# Design review: a minibinder for a bacterial aspartyl-tRNA amidotransferase

A leucine on a target helix, with a methionine and a valine along the same face, forms a nonpolar strip in an otherwise heavily charged site. The target is a bacterial aspartyl-tRNA amidotransferase, possibly a single domain of it, and the binder is an 83-residue minibinder that meets it with two helices.

Target sequence: MDIKSTLQSDLKDALRHGEETRKSTLRMALSTIKLAEVEKGAQMDEAAYMAIIQKEIKARRESIADAEKANRPELIKQAEEEIAILQGYLPVALSQEELENLAKVAISEVGAASIREMGQVMKLLMPRLQGRATGDQASQVVRKLLQ

Starting binder sequence: QEELSFEEKVEAVLRIAEEQLQAAFEQFLRQVRRAAARAGGKELREDIEFLRRQFEREVRRILKEAPKALANLRRRARRRARQ

The two are predicted to dock like this:
Amino acid sequence: MDIKSTLQSDLKDALRHGEETRKSTLRMALSTIKLAEVEKGAQMDEAAYMAIIQKEIKARRESIADAEKANRPELIKQAEEEIAILQGYLPVALSQEELENLAKVAISEVGAASIREMGQVMKLLMPRLQGRATGDQASQVVRKLLQ
Amino acid sequence: QEELSFEEKVEAVLRIAEEQLQAAFEQFLRQVRRAAARAGGKELREDIEFLRRQFEREVRRILKEAPKALANLRRRARRRARQ
């Protein structure tokens, strides 16, 4: 079952069981996906669904930063719960070691020796991340390795 | 396979935006009720101000995304009409 279908099924379950935080979190994620699909005129691939989920997580992290400044620990706890719900729809994040290994393999396959070849390395590496690391994370690792 | 007309796509965007606004407002009211159950006087006012700012930020995001989607749909419709 793809991410969208799983979200729809889980929303139905959250409604049935009266799980308010889970319901509101999944409803917003689904509506964002539906908006993107209307604009595109077609269903999206799993990578696009994952990107939308990651954007929803980023918004909650910004809310945590605001709640920390306001010293509102209950609001932090609620946002963390929402993040945990959304993270369940993403593959487990790559560890630093896993990301470094993927970067080393990509560097070796390109035959890259310097930062000049960064673009070629990133072009090969990015599809292999499969949403388990951001482009910023990957570029930092590649840049470090090509020094 | 039947493609939605431009008007049908516009209505879908507006309906989705309406649903998003309603969900955000329901969450805001729920959070205000929780704050009222926990806090008295001065703390309640501070909690409501914080929650209001969060709600306004979410509304701004929704109201930015919907016009952007409509503009993209109009651009695509114009390209199709020229063909």

All structures and binding effects here are computed, and only experiments could confirm them. Each candidate is built on and compared with the reference, the best design so far. Substitutions are always in the binder.

Candidate 1. V13F, in the first helix, is expected to give a weaker binder than the starting design, which stays the reference. Val13 packs against target Leu35, whereas the phenylalanine version has no reliable modelled placement. The ring may be too large for a spot that suits a compact side chain.

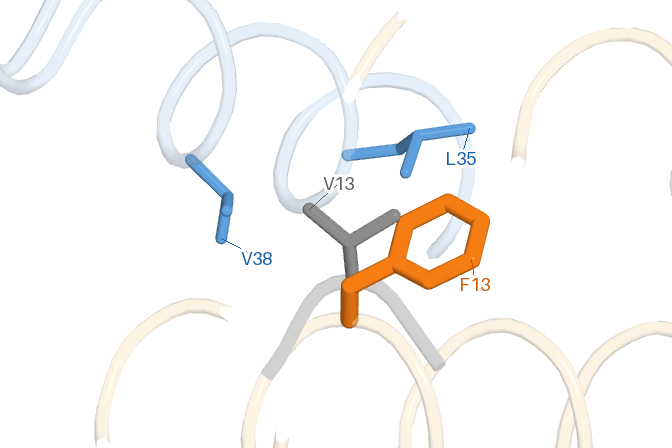
V13F beside target Leu35 and Val38, with the old side chain gray, the new one orange and target residues blue. These views use one predicted model apiece and draw its polar contacts as dashes; the text follows the consensus of the predictions, so the two can differ.

Candidate 2. With Q20M, the design is expected to be a stronger binder and becomes the reference. Gln20, in the first helix, lies against target Met28 and Ser31 and hydrogen bonds to the serine. Methionine gives up that bond, keeps both packing partners and reaches target Thr32. A flexible nonpolar chain probably suits the surface around Met28 better than an amide.

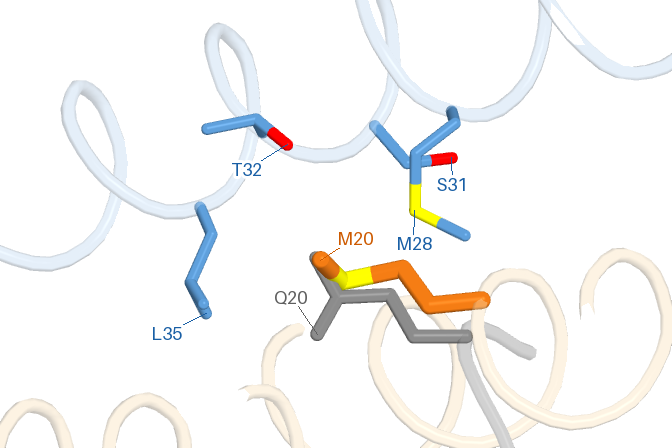
Q20M with target Met28, Ser31, Thr32 and Leu35.

Candidate 3. N72T, in the second helix, is expected to bind more strongly and is carried forward. Asparagine and threonine both pack against target Glu39 and hydrogen bond to it, so the local contacts do not explain the gain. Farther away, binder Ala23 picks up contact with target Ser24 and Met28, which may reflect a small change in seating.

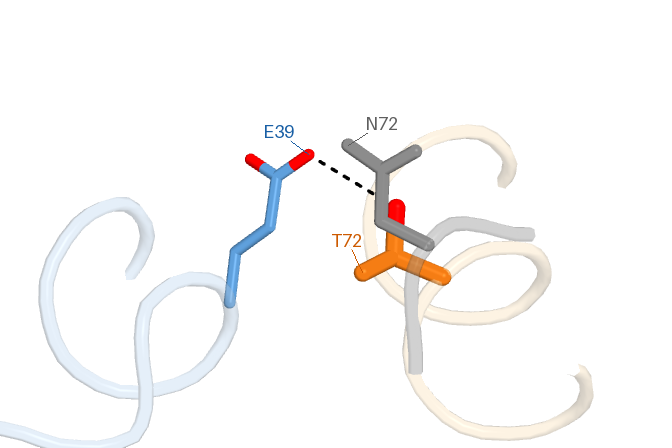
N72T next to target Glu39.

Candidate 4. A69Y is expected to make a far weaker binder and is dropped. Ala69, in the second helix, rests on target Glu39, and tyrosine extends to target Leu35 and Ala36 as well. However, binder Glu19 loses its hydrogen bond to target Ser31. Despite touching more residues, the ring may wedge the helices out of position.

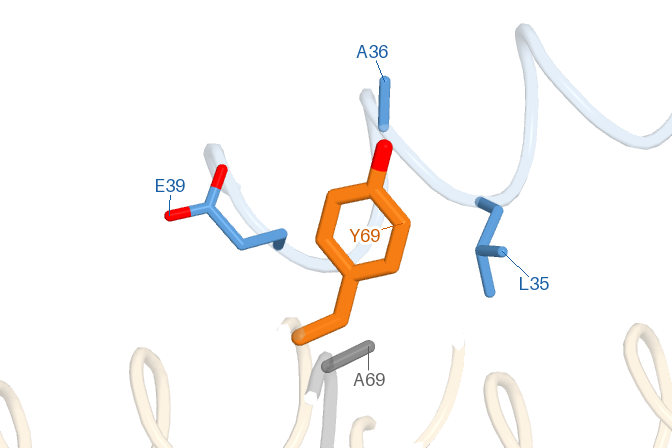
A69Y with target Leu35, Ala36 and Glu39.

Candidate 5. E46A and E65D together leave predicted binding about the same, and neither is kept. Alanine removes the salt bridge from Glu46 to target Arg72, while position 65 only grazes target Leu35 with either acid. The bridge seems dispensable, though new hydrogen bonds elsewhere, including binder Gln54 to target Asp66, could be compensating.

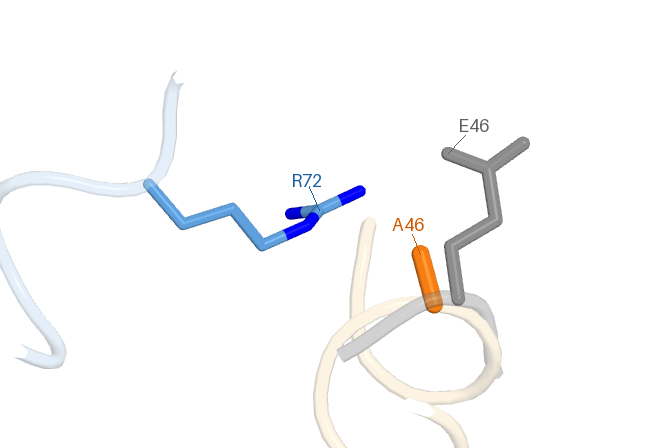
E46A beside target Arg72.

Candidate 6. A23T yields what is expected to be a stronger binder, and it takes over as the reference. Both residues sit against target Ser24, Arg27 and Met28, which threonine plausibly covers more fully with its small branched side chain. Elsewhere, binder Arg34 gains a hydrogen bond to target Gln78, and binder Leu51 meets target Leu75.

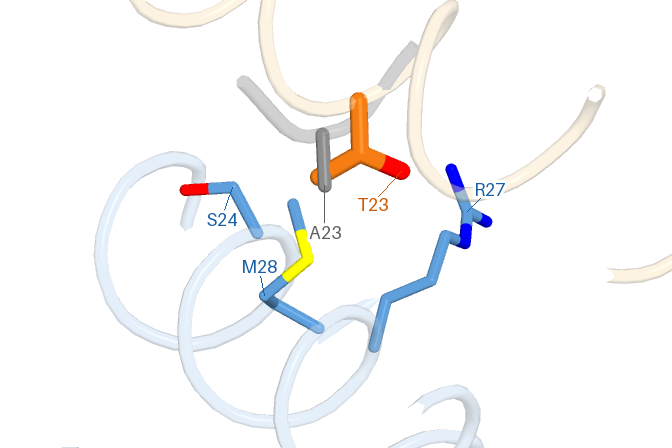
A23T with target Ser24, Arg27 and Met28.

Candidate 7. E3P makes no appreciable difference to expected binding and is not retained. Position 3 lies in a loop near the binder's N-terminus, where neither residue has a lasting contact with the target. A hydrogen bond from the backbone of binder Glu46 to target Arg72 disappears at no evident cost.

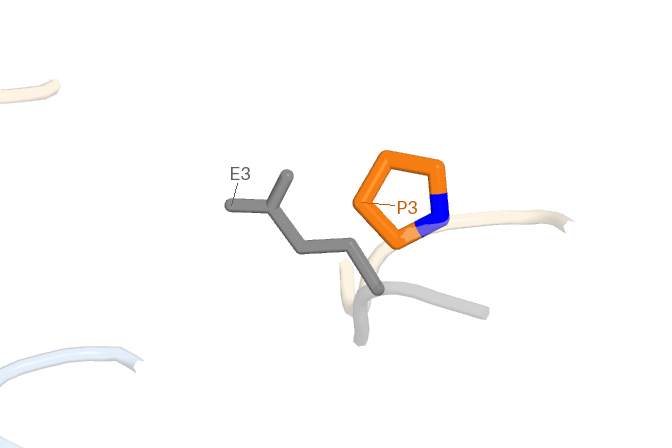
E3P, with no target residue near enough to draw.

Candidate 8. Combining V13N with E58L gives a design expected to be a much weaker binder, so both are discarded. Val13 packs on target Leu35 and Val38, which the polar asparagine scarcely reaches. Glu58 only brushes target Met28, and leucine there has no steady partner. Lost nonpolar packing at 13 is the likelier cause, but the pair cannot be separated.

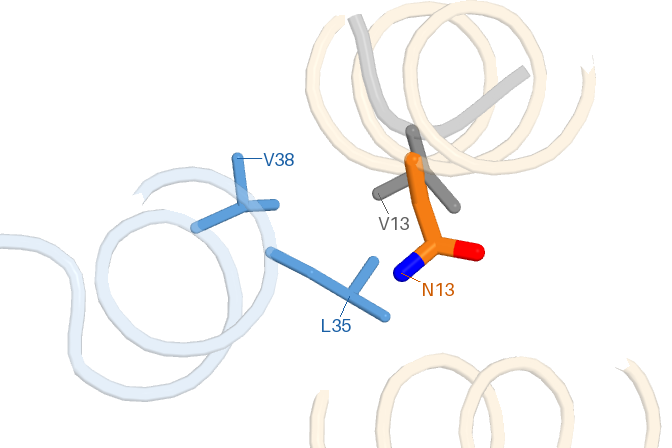
V13N near target Leu35 and Val38.

Candidate 9. For E65Q, expected binding is essentially unchanged, and the reference stands. Glu65, in the second helix, has only marginal contact with target Leu35 and Lys55, and glutamine is equally marginal near target Thr32 and Leu35. The charge here appears to contribute little.

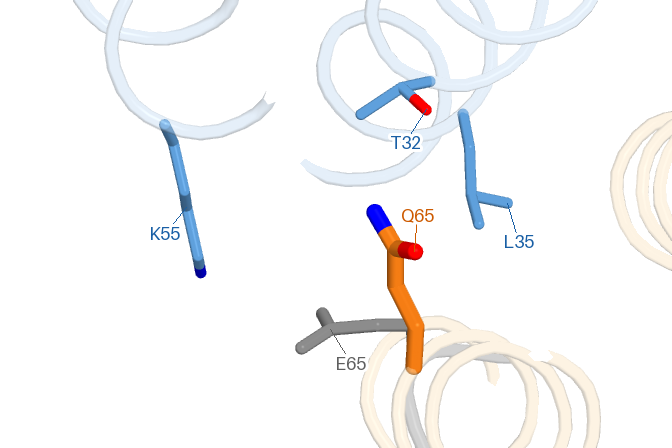
E65Q with target Thr32, Leu35 and Lys55.

Candidate 10. D47E is expected to be a weaker binder and is set aside. Asp47, in the second helix, forms a salt bridge with Arg72 in a target loop, but glutamate hardly contacts that arginine. Since the charge is the same, the extra methylene probably puts the carboxylate in a poorer position.

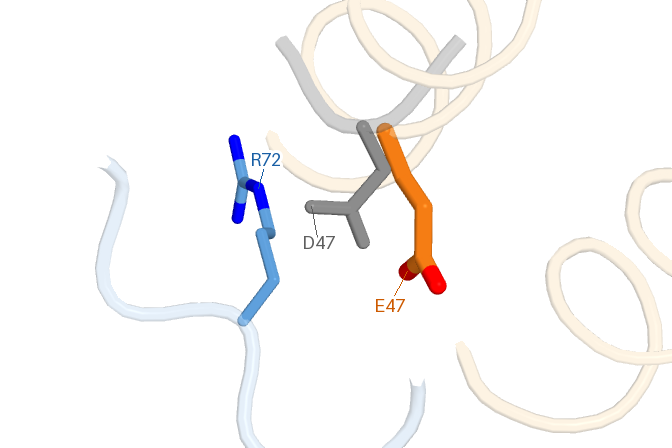
D47E facing target Arg72.

Candidate 11. Q27M, in the first helix, is predicted to bind about as well as the reference and is not adopted. Methionine keeps the packing of Gln27 against target Ser24 but cannot keep its hydrogen bond. Either that bond is worth little, or a new salt bridge from binder Arg34 to target Glu81 offsets it.

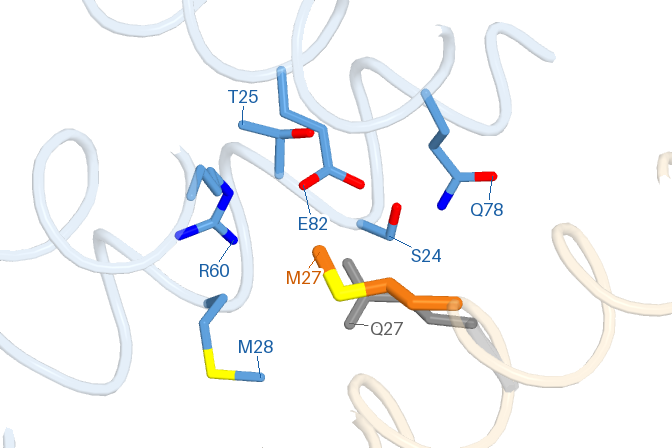
Q27M with target Ser24, Thr25, Met28, Arg60, Gln78 and Glu82.

Candidate 12. When I16S is paired with A69D, a far weaker binder is expected, and neither goes forward. Ile16 packs on target Ser31, Lys34 and Leu35, and Ala69 on target Glu39, but the altered complex cannot be modelled with confidence. Serine removes nonpolar bulk and aspartate would put an acid beside an acid, so either or both could be responsible.

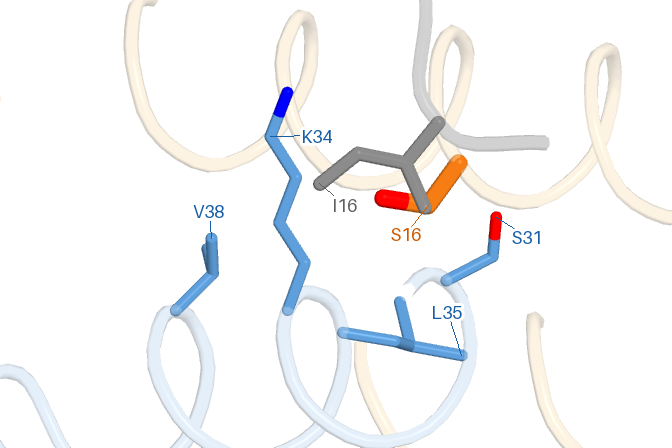
I16S with target Ser31, Lys34, Leu35 and Val38.

Candidate 13. R76M, late in the second helix, is expected to weaken binding, so arginine stays. Arg76 hydrogen bonds to the backbone of target Glu39 and Lys40 and packs against the lysine. Methionine holds no steady contact. The end of a target helix exposes backbone carbonyls, which likely call for a hydrogen bond donor that methionine lacks.

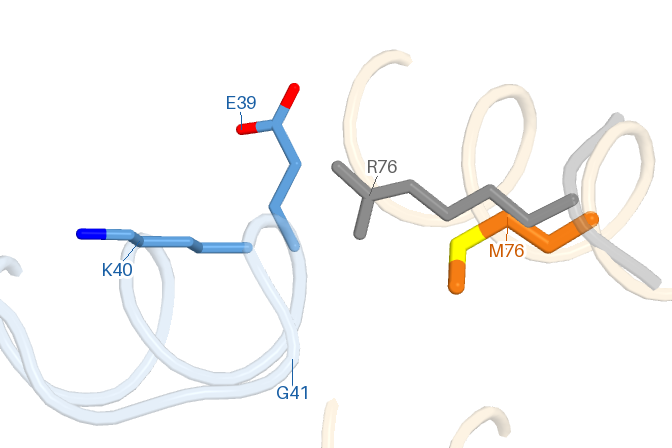
R76M near target Glu39, Lys40 and Gly41.

Candidate 14. The L73F design is expected to be a weaker binder and is left behind. Leu73 lightly touches target Val38 and Glu39, and phenylalanine loses even that. Its binder neighbours Thr72 and Arg76 also lose their hydrogen bonds to target Glu39, suggesting that the ring disturbs this end of the interface.

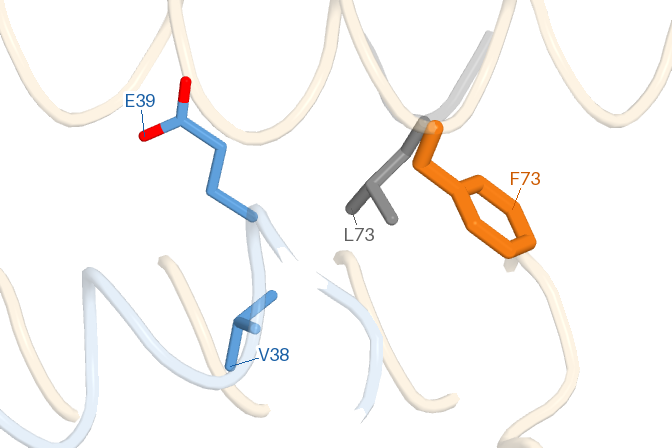
L73F beside target Val38 and Glu39.

Candidate 15. T23D with R34M is expected to bind far more weakly, and the reference is unchanged. Aspartate gains a salt bridge to target Arg27 but gives up the packing of Thr23 on target Ser24 and Met28. Methionine loses the salt bridge of Arg34 to target Glu74 and its hydrogen bond to target Gln78. Either loss could matter, and the new bridge does not make up for them.

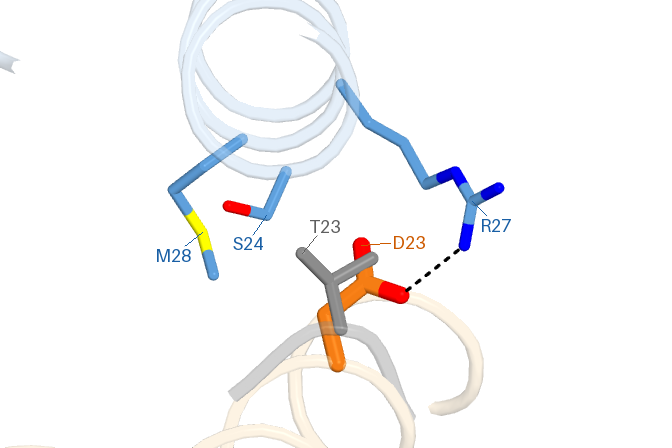
T23D with target Ser24, Arg27 and Met28.

Candidate 16. K68R and L73I, both in the second helix, produce a design expected to be a stronger binder, which becomes the reference. Position 68 only skims target Glu39 before and after, and Ile73 keeps a faint contact with target Val38. Binder Ala12 now packs on that valine, but the contacts explain little, and neither substitution can be credited alone.

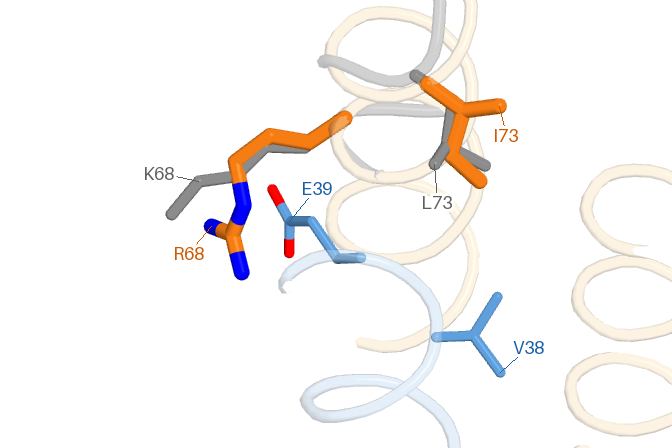
L73I and K68R near target Val38 and Glu39.

Candidate 17. After R57K, expected binding holds level, and Arg57 is retained. Lysine preserves the salt bridge from the second helix to target Asp66, so either positive side chain seems to serve.

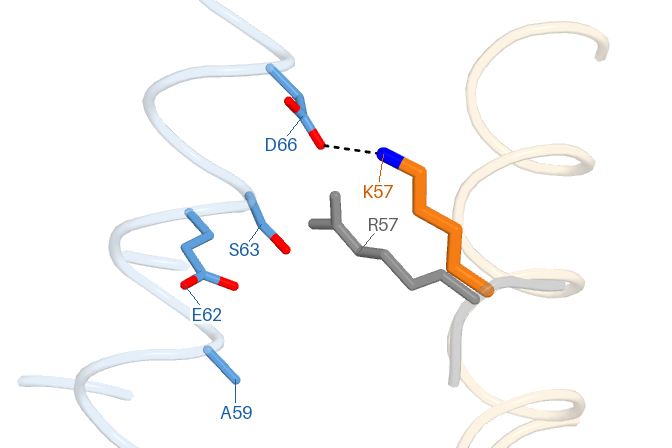
R57K with target Ala59, Glu62, Ser63 and Asp66.

Candidate 18. I16Y is expected to give a weaker binder and is not kept. Tyrosine still packs on target Ser31 and Leu35 but trades target Lys34 for Thr32. Hydrogen bonds from binder Arg30 to target Ser24 and binder Thr72 to target Glu39 are lost, although binder Arg68 gains a salt bridge to that glutamate. The ring probably fits the strip less well than isoleucine.

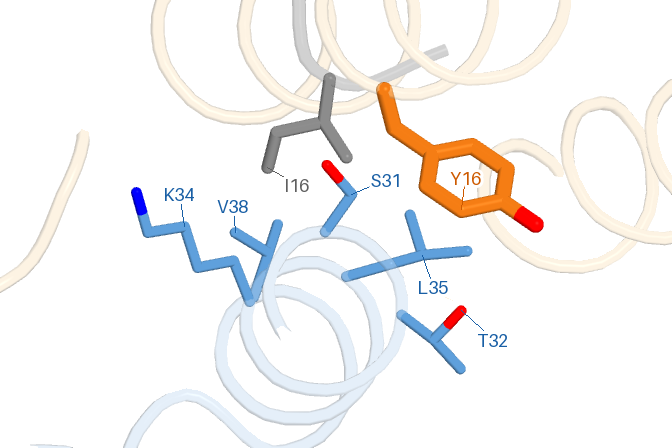
I16Y with target Ser31, Thr32, Lys34, Leu35 and Val38.

Candidate 19. E65D, this time alone, is expected to bind much like the reference and is not taken up. Aspartate stays at the fringe of target Leu35 and loses a faint contact with target Lys55. A salt bridge appears between binder Arg68 and target Glu39 without a clear benefit.

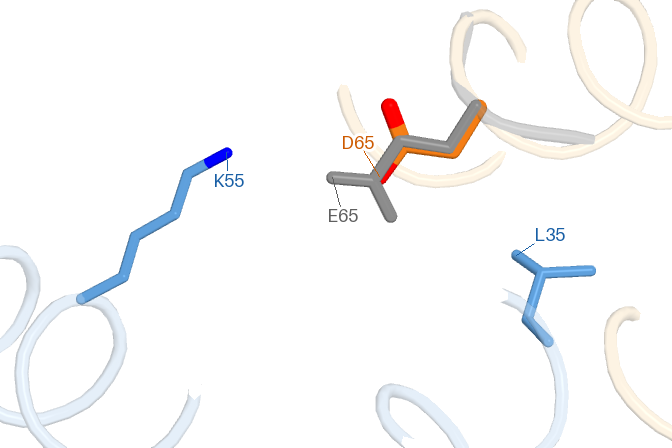
E65D near target Leu35 and Lys55.

The best design overall is candidate 16, carrying Q20M, A23T, K68R, N72T and L73I. It is expected to be a far stronger binder than the starting design, and its interface is modelled with confidence.

Final binder sequence: QEELSFEEKVEAVLRIAEEMLQTAFEQFLRQVRRAAARAGGKELREDIEFLRRQFEREVRRILKEAPRALATIRRRARRRARQ

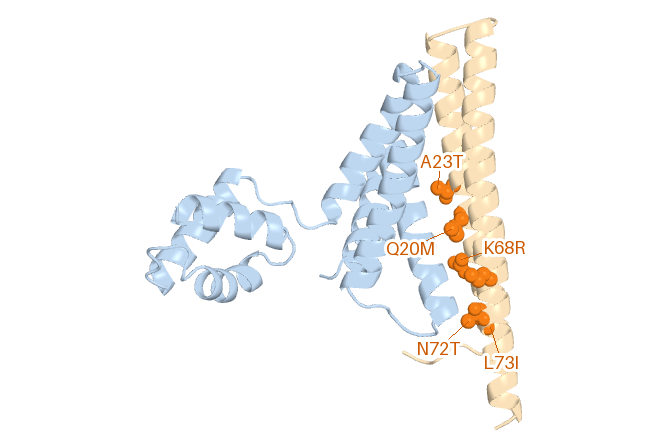
The final complex, with the target pale blue, the binder pale orange and side chains that differ from the start as orange spheres.

The predictions favor covering the target strip from Met28 through Leu35 to Val38 with aliphatic side chains: binder Val13, Ile16 and Met20, followed by a small threonine at 23. Around target Glu39 and Lys40, they favor a small Ala69, threonine at 72 and an arginine at 76 that reaches the backbone, with Arg68 and Ile73 supported only as a pair.

Among the charged contacts, they favor aspartate over glutamate at binder position 47 for target Arg72, and accept arginine or lysine at 57 for target Asp66. Binder Phe50 on target Leu75 and binder Arg61 paired with target Glu56 persist from start to finish but are untested. Binder positions 3, 27 and 65 tolerate the substitutions tried.

The predictions disfavor aromatic rings at binder positions 13, 16, 69 and 73, and methionine at 76. Polar replacements at 13 and 16 and acids at 23 and 69 are also best avoided, although that evidence comes only from paired substitutions.